Q: The target is a C_GCAxxG_C_C family protein from Bacillota.

Target sequence: MTRMEETEALRARTDVHYNCCQSVLVPFADLCGLDKETAFKLGANFGSGMRHGSTCGAVTGALMVLGLAGKGADEATALMRRFREKNQVLDCANLLRLAKERGEERKCHCDRMVYEAVELLEELLGGE

Starting binder: GYWERIRERFPLPAIMIRDFVEDNGIDFDELWEEAERRVEAESGSATLEEVVEYLMDYIMRNYF

Backbone model:
């Protein structure tokens, strides 16, 4: 199962809720040296922009993966820049407002943020 | 009112709360007053920050 396939499966679950951070982090747990339960706990408080509408959980989850994979400021900056180029901002609150202005359904928007973050991670981790 | 203070001190939560009440046709004043009552009952006080934190948690459970 690819990391994207696992991410998609987590987002489709109705029995256990995976927030945006968990949905990015858990599929990469093995690469991070974490079991999935530990990754789930680590990401638990980063949903909804750290419960404050701040930095998107998909972005924070991706930054956690980069750090644990031994990547530094260059990769982190590249991830955030590329995310912002596509989405204009990094914070959960403004991302949701922009999605609402485009008429995009909220769940669809949040899933897209997760999938875009996973794509960026795969490029930065594997496309060296 | 409440709204101006929330926007000034908690600008990002303010965006999310506004979107939530608009999307669901909720009266903000009624939502705020109910949140104040619940926070007061749980902790003995209902500061601006405590009520905003309660609403963010409520939105997370019911909107995400």

All structures and outcomes here are computed predictions, with nothing measured in a lab. What does the first trial give, with phenylalanine in place of the binder's Leu12 and glutamate in place of Asp19?

A: Predicted binding is reduced. In the starting binder, Leu12 rests against the target's Gly53, Ser54 and Ala93, and Asp19 forms a salt bridge with target Lys100. The variant cannot be placed reliably, so its contacts are unknown. The starting binder remains the parent sequence, on which the next trial builds.

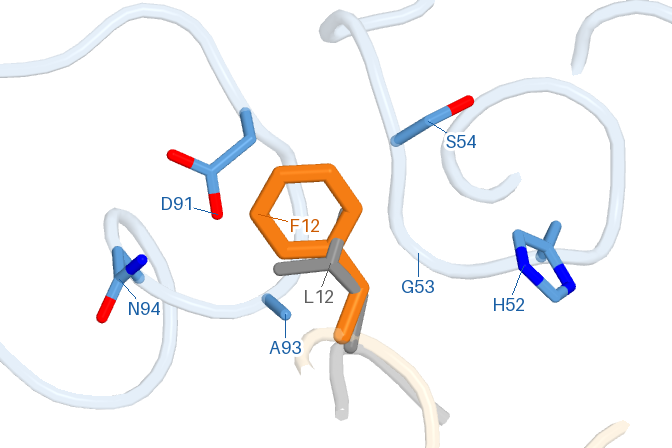
Phenylalanine in place of Leu12 is shown near target Gly53, Ser54 and Ala93, with the old side chain gray, the new one orange and target residues blue. Only one of the repeated predictions is pictured each time, with dashes for its possible hydrogen bonds; only those that persist from model to model count as bonds in the text.

Q: What about alanine in place of Pro13, with leucine in place of both Ile15 and Tyr63?

A: Predicted affinity is lower. Pro13 originally touches target His52, Ile15 meets target Ala93 and Arg97, and Tyr63 lies against target Arg106, with a backbone hydrogen bond. Without a trustworthy structure of the variant, no single substitution can be blamed.

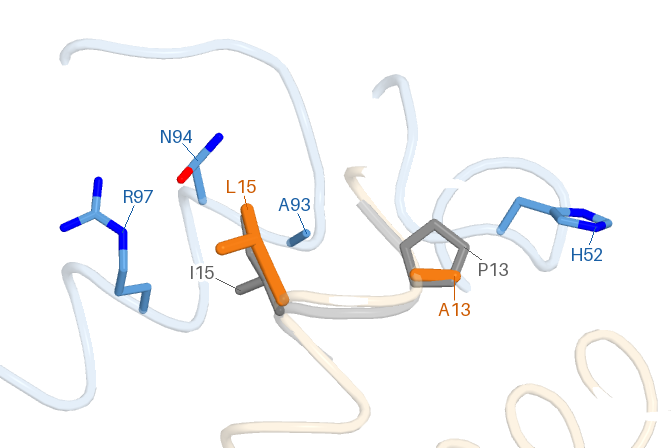
Leucine in place of Ile15 and alanine in place of Pro13 appear with target His52, Ala93 and Arg97.

Q: And aspartate in place of Leu12, with tryptophan in place of both Asp23 and Phe64?

A: This is predicted to be deleterious. It removes the charge that pairs Asp23 with target Lys100, enlarges the ring facing target Leu96, Arg106 and Cys110, and puts a charge where leucine packs. Any of these could matter, but the new arrangement is uncertain.

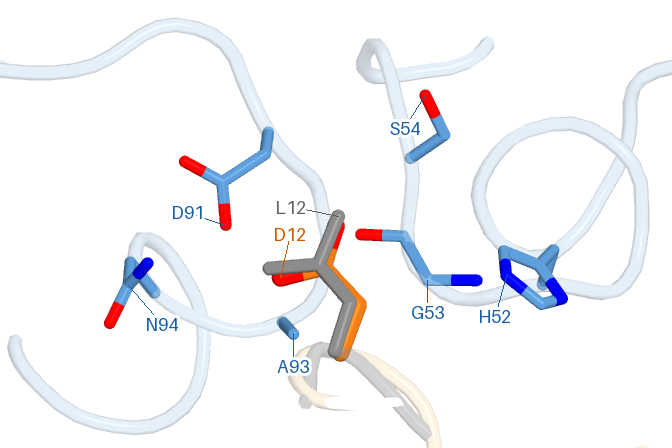
Aspartate in place of Leu12 is overlaid on the parent's pose near target Gly53, Asp91 and Ala93.

Q: How does phenylalanine in place of Leu12 fare alone?

A: Predicted binding is reduced, with no dependable placement. The ring may be too bulky for leucine's spot beside target Gly53 and Ala93.

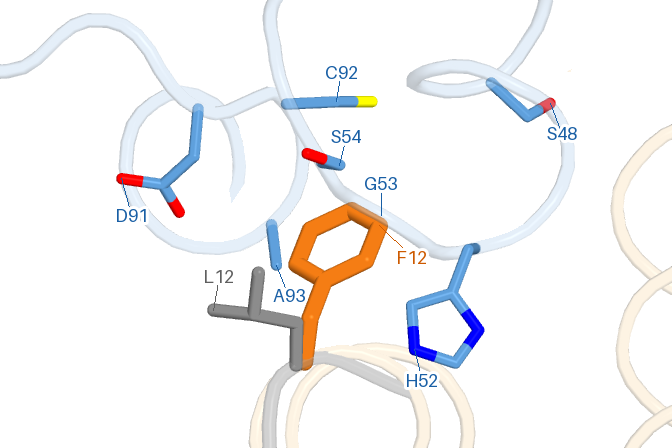
Phenylalanine in place of Leu12 is overlaid on the parent's pose beside target Gly53, Ser54 and Ala93.

Q: What happens with arginine in place of Phe10 and tryptophan in place of Asp19?

A: Predicted binding is essentially unchanged, and the parent sequence stays. Phe10, in a loop, only grazes target His52. Tryptophan cannot keep Asp19's salt bridge to target Lys100, which suggests that the bridge is dispensable, though the variant's position is too uncertain to confirm this.

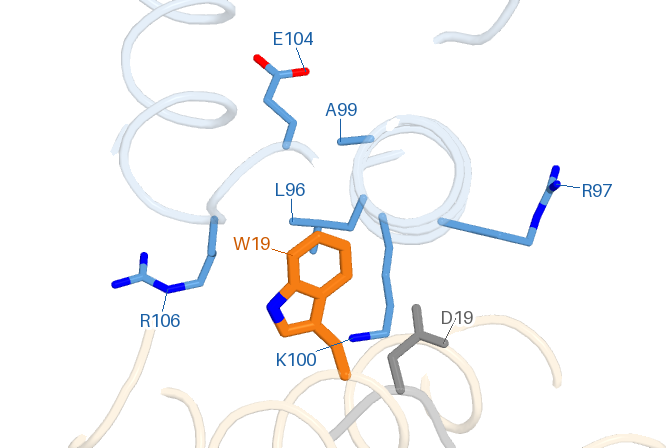
Tryptophan in place of Asp19 is shown with target Leu96, Arg97 and Lys100.

Q: And phenylalanine in place of both Met16 and Tyr63?

A: The pair is predicted to be deleterious. Flexible Met16, which lies against target Gly53, Cys92 and Ala93, becomes a rigid ring, while Tyr63 loses its hydroxyl. The new contacts are unresolved, leaving the cause open.

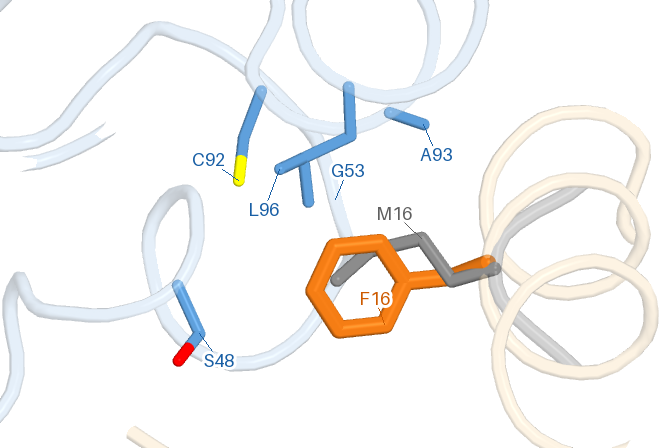
Phenylalanine in place of Met16 appears with target Gly53, Cys92 and Ala93.

Q: What about valine in place of Leu12 and asparagine in place of Met56?

A: Predicted affinity is lower. Valine has less reach than leucine, and asparagine is shorter and more polar than the methionine lying against target His52. Packing may suffer at either site, but no reliable structure shows it.

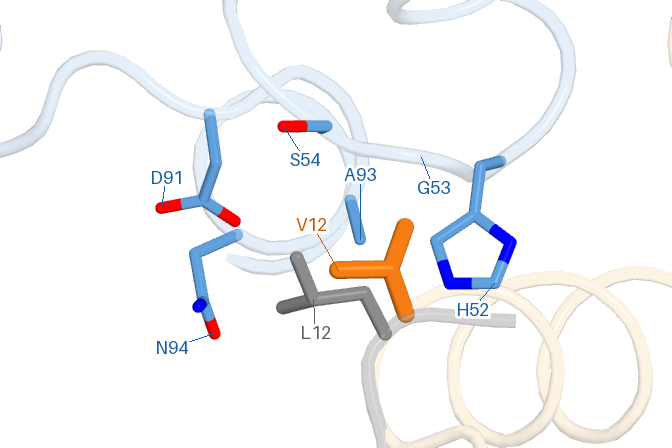
Valine in place of Leu12 is overlaid on the parent's pose near target Gly53, Ser54 and Ala93.

Q: What does alanine in place of Leu12 do?

A: Predicted binding is reduced. The variant's placement is unclear, but a methyl group probably cannot cover target Gly53, Ser54 and Ala93 as leucine does, and it offers no hydrogen bond in return.

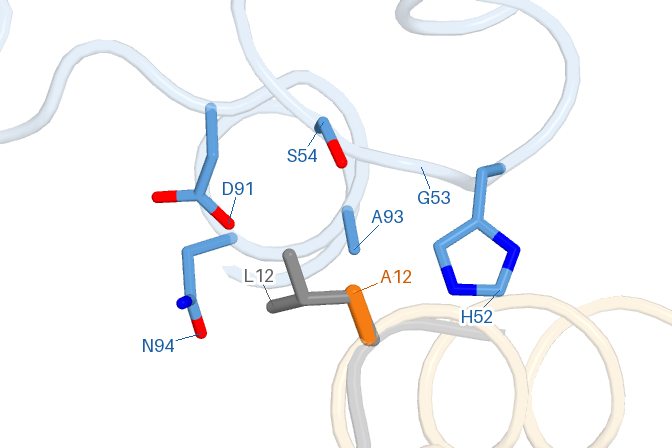
Alanine in place of Leu12 is shown beside target Gly53, Ser54 and Ala93.

Q: And isoleucine in place of Met60?

A: Predicted binding is improved, and this becomes the parent sequence. From the binder's fourth helix, both side chains meet target Ser48 and Arg51, while elsewhere Met16 loses touch with target Cys92. These contacts do not explain the gain; perhaps the stiffer, branched side chain fits the same patch more snugly.

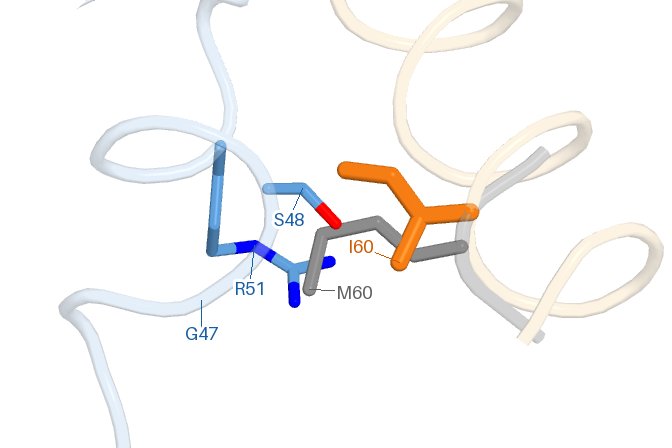
Isoleucine in place of Met60 appears with target Gly47, Ser48 and Arg51.

Q: On that parent sequence, what about phenylalanine in place of Met16?

A: Predicted affinity is lower, so methionine stays. This position in the binder's second helix trades contact with target Ala93 for Leu96, apparently a poor exchange with its present neighbours.

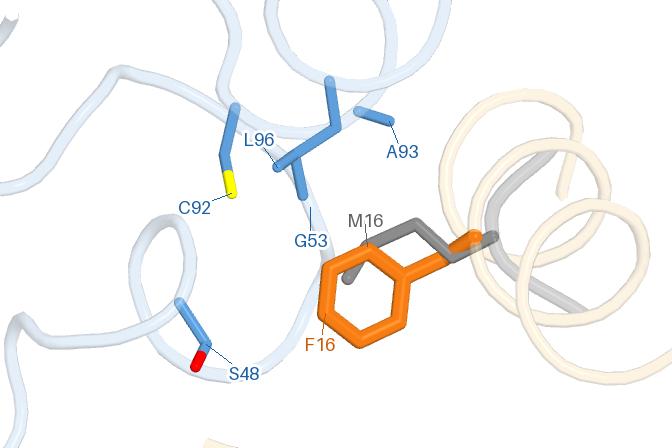
Phenylalanine in place of Met16 is shown near target Ala93 and Leu96.

Q: What comes of leucine in place of Asp19 and methionine in place of Phe64?

A: Predicted binding is greatly improved, and both enter the parent sequence. Leu19 gives up the salt bridge but nestles against target Leu96, Arg97 and Lys100. Lysine and arginine have long hydrocarbon stems, which may explain why a nonpolar residue suits this charged patch. At the binder's tip, Met64 keeps target Arg106 and exchanges Ser48 for Leu96. Binder Met16 also gains target Gly53, Cys92 and Leu96, while Ile15 loses target Arg97. The credit cannot be divided between the substitutions.

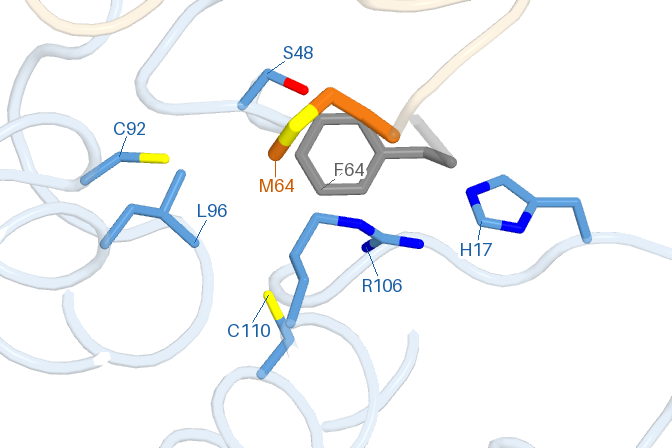
Methionine in place of Phe64 appears with target Ser48, Leu96 and Arg106.

Q: How about glutamine in place of Ile15 and tryptophan in place of Asp57?

A: Predicted affinity is much lower, and neither is kept. Gln15 retains target Ala93 and adds hydrogen bonds to target Asn94 and Arg97, but Trp57 only brushes target Arg51, where aspartate forms a salt bridge. Losing that charge pair is a plausible cause, although a polar residue at position 15 may also carry a cost.

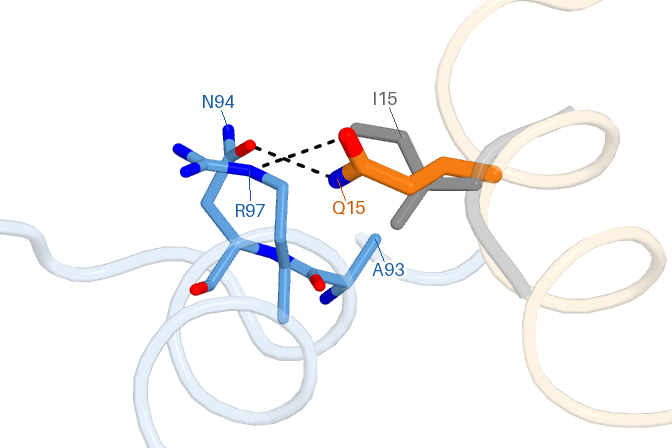
Glutamine in place of Ile15 is shown with target Ala93, Asn94 and Arg97.

Q: And phenylalanine in place of Met16, tyrosine in place of Leu19 and glutamate in place of Asn24?

A: Together they are predicted to be beneficial, giving a new parent sequence. Phe16 keeps target Cys92 and Leu96, leaving Gly53 and Ala93 for Ser48. Tyr19 keeps target Leu96 and Lys100 and reaches Arg106 instead of Arg97. Glu24 forms a salt bridge with target Arg106, whereas asparagine has no lasting partner.

Elsewhere, binder Ile15 gains target Asn94 and Arg97, and binder Phe20 picks up target Leu96 as Met64 releases it. Binder Glu22 loses its bridge to target Lys100. Since Phe16 alone is unfavorable in an earlier parent sequence, either its new neighbours accommodate it or their gains outweigh its cost.

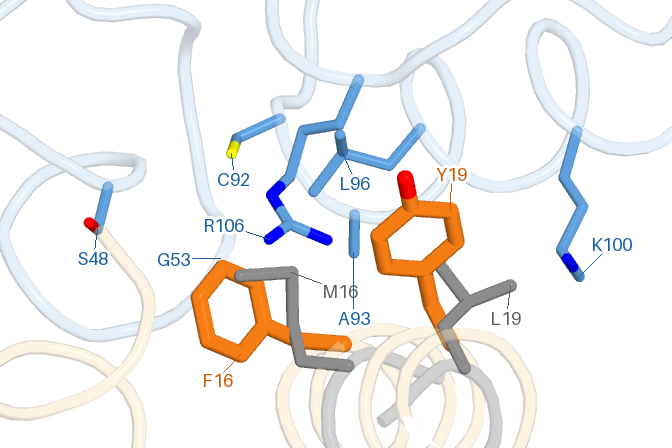
Phenylalanine in place of Met16 and tyrosine in place of Leu19 appear with target Cys92, Leu96, Lys100 and Arg106.

Q: What about histidine in place of Pro13, glutamine in place of Phe16 and glutamate in place of Asp23?

A: Predicted binding is sharply reduced. The substitutions alter the proline against target His52, the ring against target Cys92 and Leu96, and the reach of the acid bridging target Lys100 and Arg106. Lost nonpolar packing may contribute, but the variant has no credible bound arrangement to inspect.

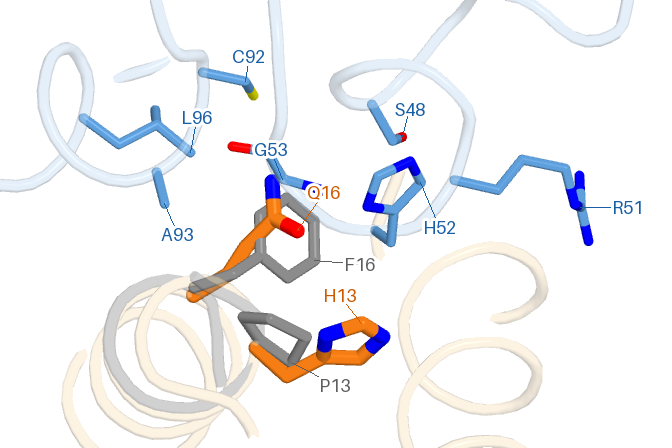
Glutamine in place of Phe16 and histidine in place of Pro13 are shown near target His52, Cys92 and Leu96.

Q: What does asparagine in place of Leu12 do?

A: It is predicted to be about neutral, so leucine stays. Leu12 here touches target Gly53, Ser54, Asp91 and Ala93. Asparagine packs less widely but hydrogen-bonds to the target's Gly53 backbone and to Asp91, which may make up the difference.

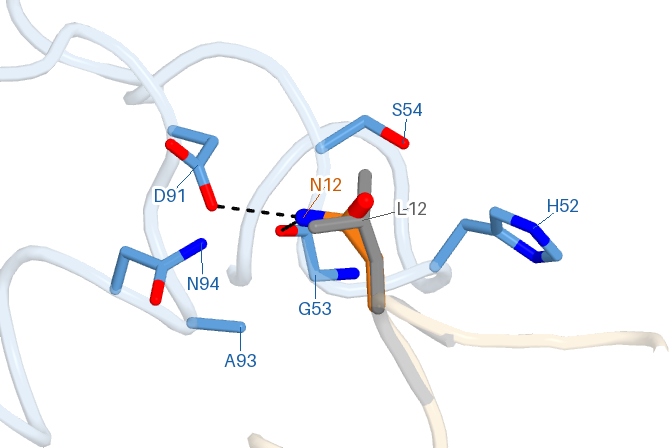
Asparagine in place of Leu12 appears beside target Gly53 and Asp91.

Q: And asparagine in place of Leu12 together with alanine in place of the binder's Val52?

A: Predicted affinity is far lower. Asn12 makes the same hydrogen bonds and also touches target Ala93. Its neutrality alone points to Ala52, at least in this pairing, yet neither valine nor alanine there consistently meets the target. The contacts offer no explanation; valine may support the binder's own fold.

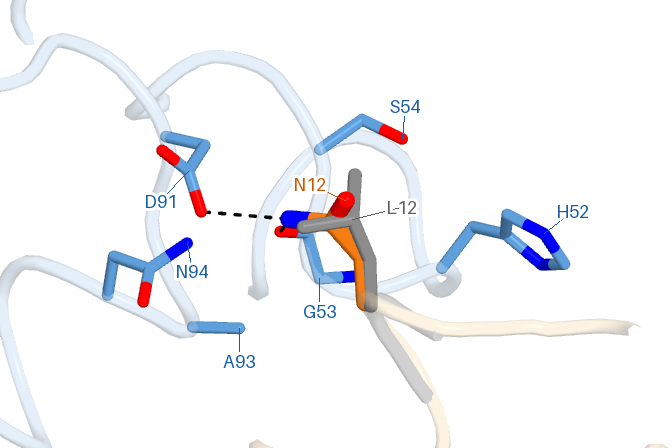
Asparagine in place of Leu12 is shown with target Gly53, Asp91 and Ala93.

Q: Which design is best overall?

A: The one carrying Phe16, Tyr19, Glu24, Ile60 and Met64. Its predicted binding is greatly improved over the start, and its interface is modelled with confidence.

Final binder: GYWERIRERFPLPAIFIRYFVEDEGIDFDELWEEAERRVEAESGSATLEEVVEYLMDYIIRNYM

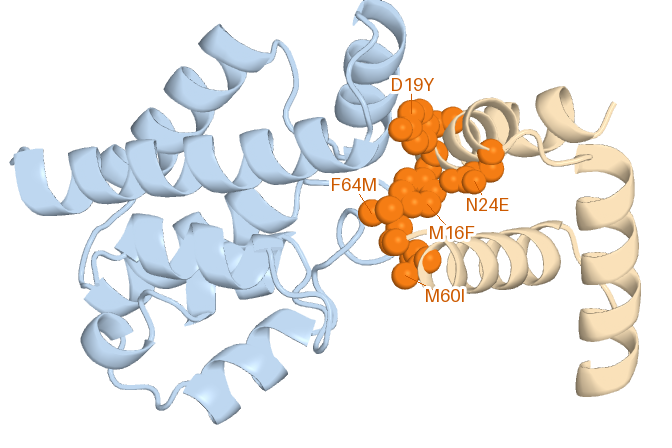
The whole final complex shows the target in pale blue and the binder in pale orange, with side chains that differ from the start as orange spheres.

Q: What does this target want from a binder?

A: The predictions favor nonpolar or aromatic side chains at binder positions 16, 19 and 20 around target Leu96, bordered by acids at 23 and 24 that pair with target Arg106 and, for Asp23, Lys100. They favor isoleucine at 60 against target Ser48 and Arg51, and leucine at 12 beside target Gly53, where asparagine is tolerated.

With less certainty, since these positions change only in combinations, they support keeping Pro13 and Met56 on target His52, Ile15 on target Ala93, Asp57 paired with target Arg51, and Met64 beside target Ser48 and His17. They argue against phenylalanine or alanine at binder position 12, introducing Phe16 by itself, and shrinking the binder's Val52.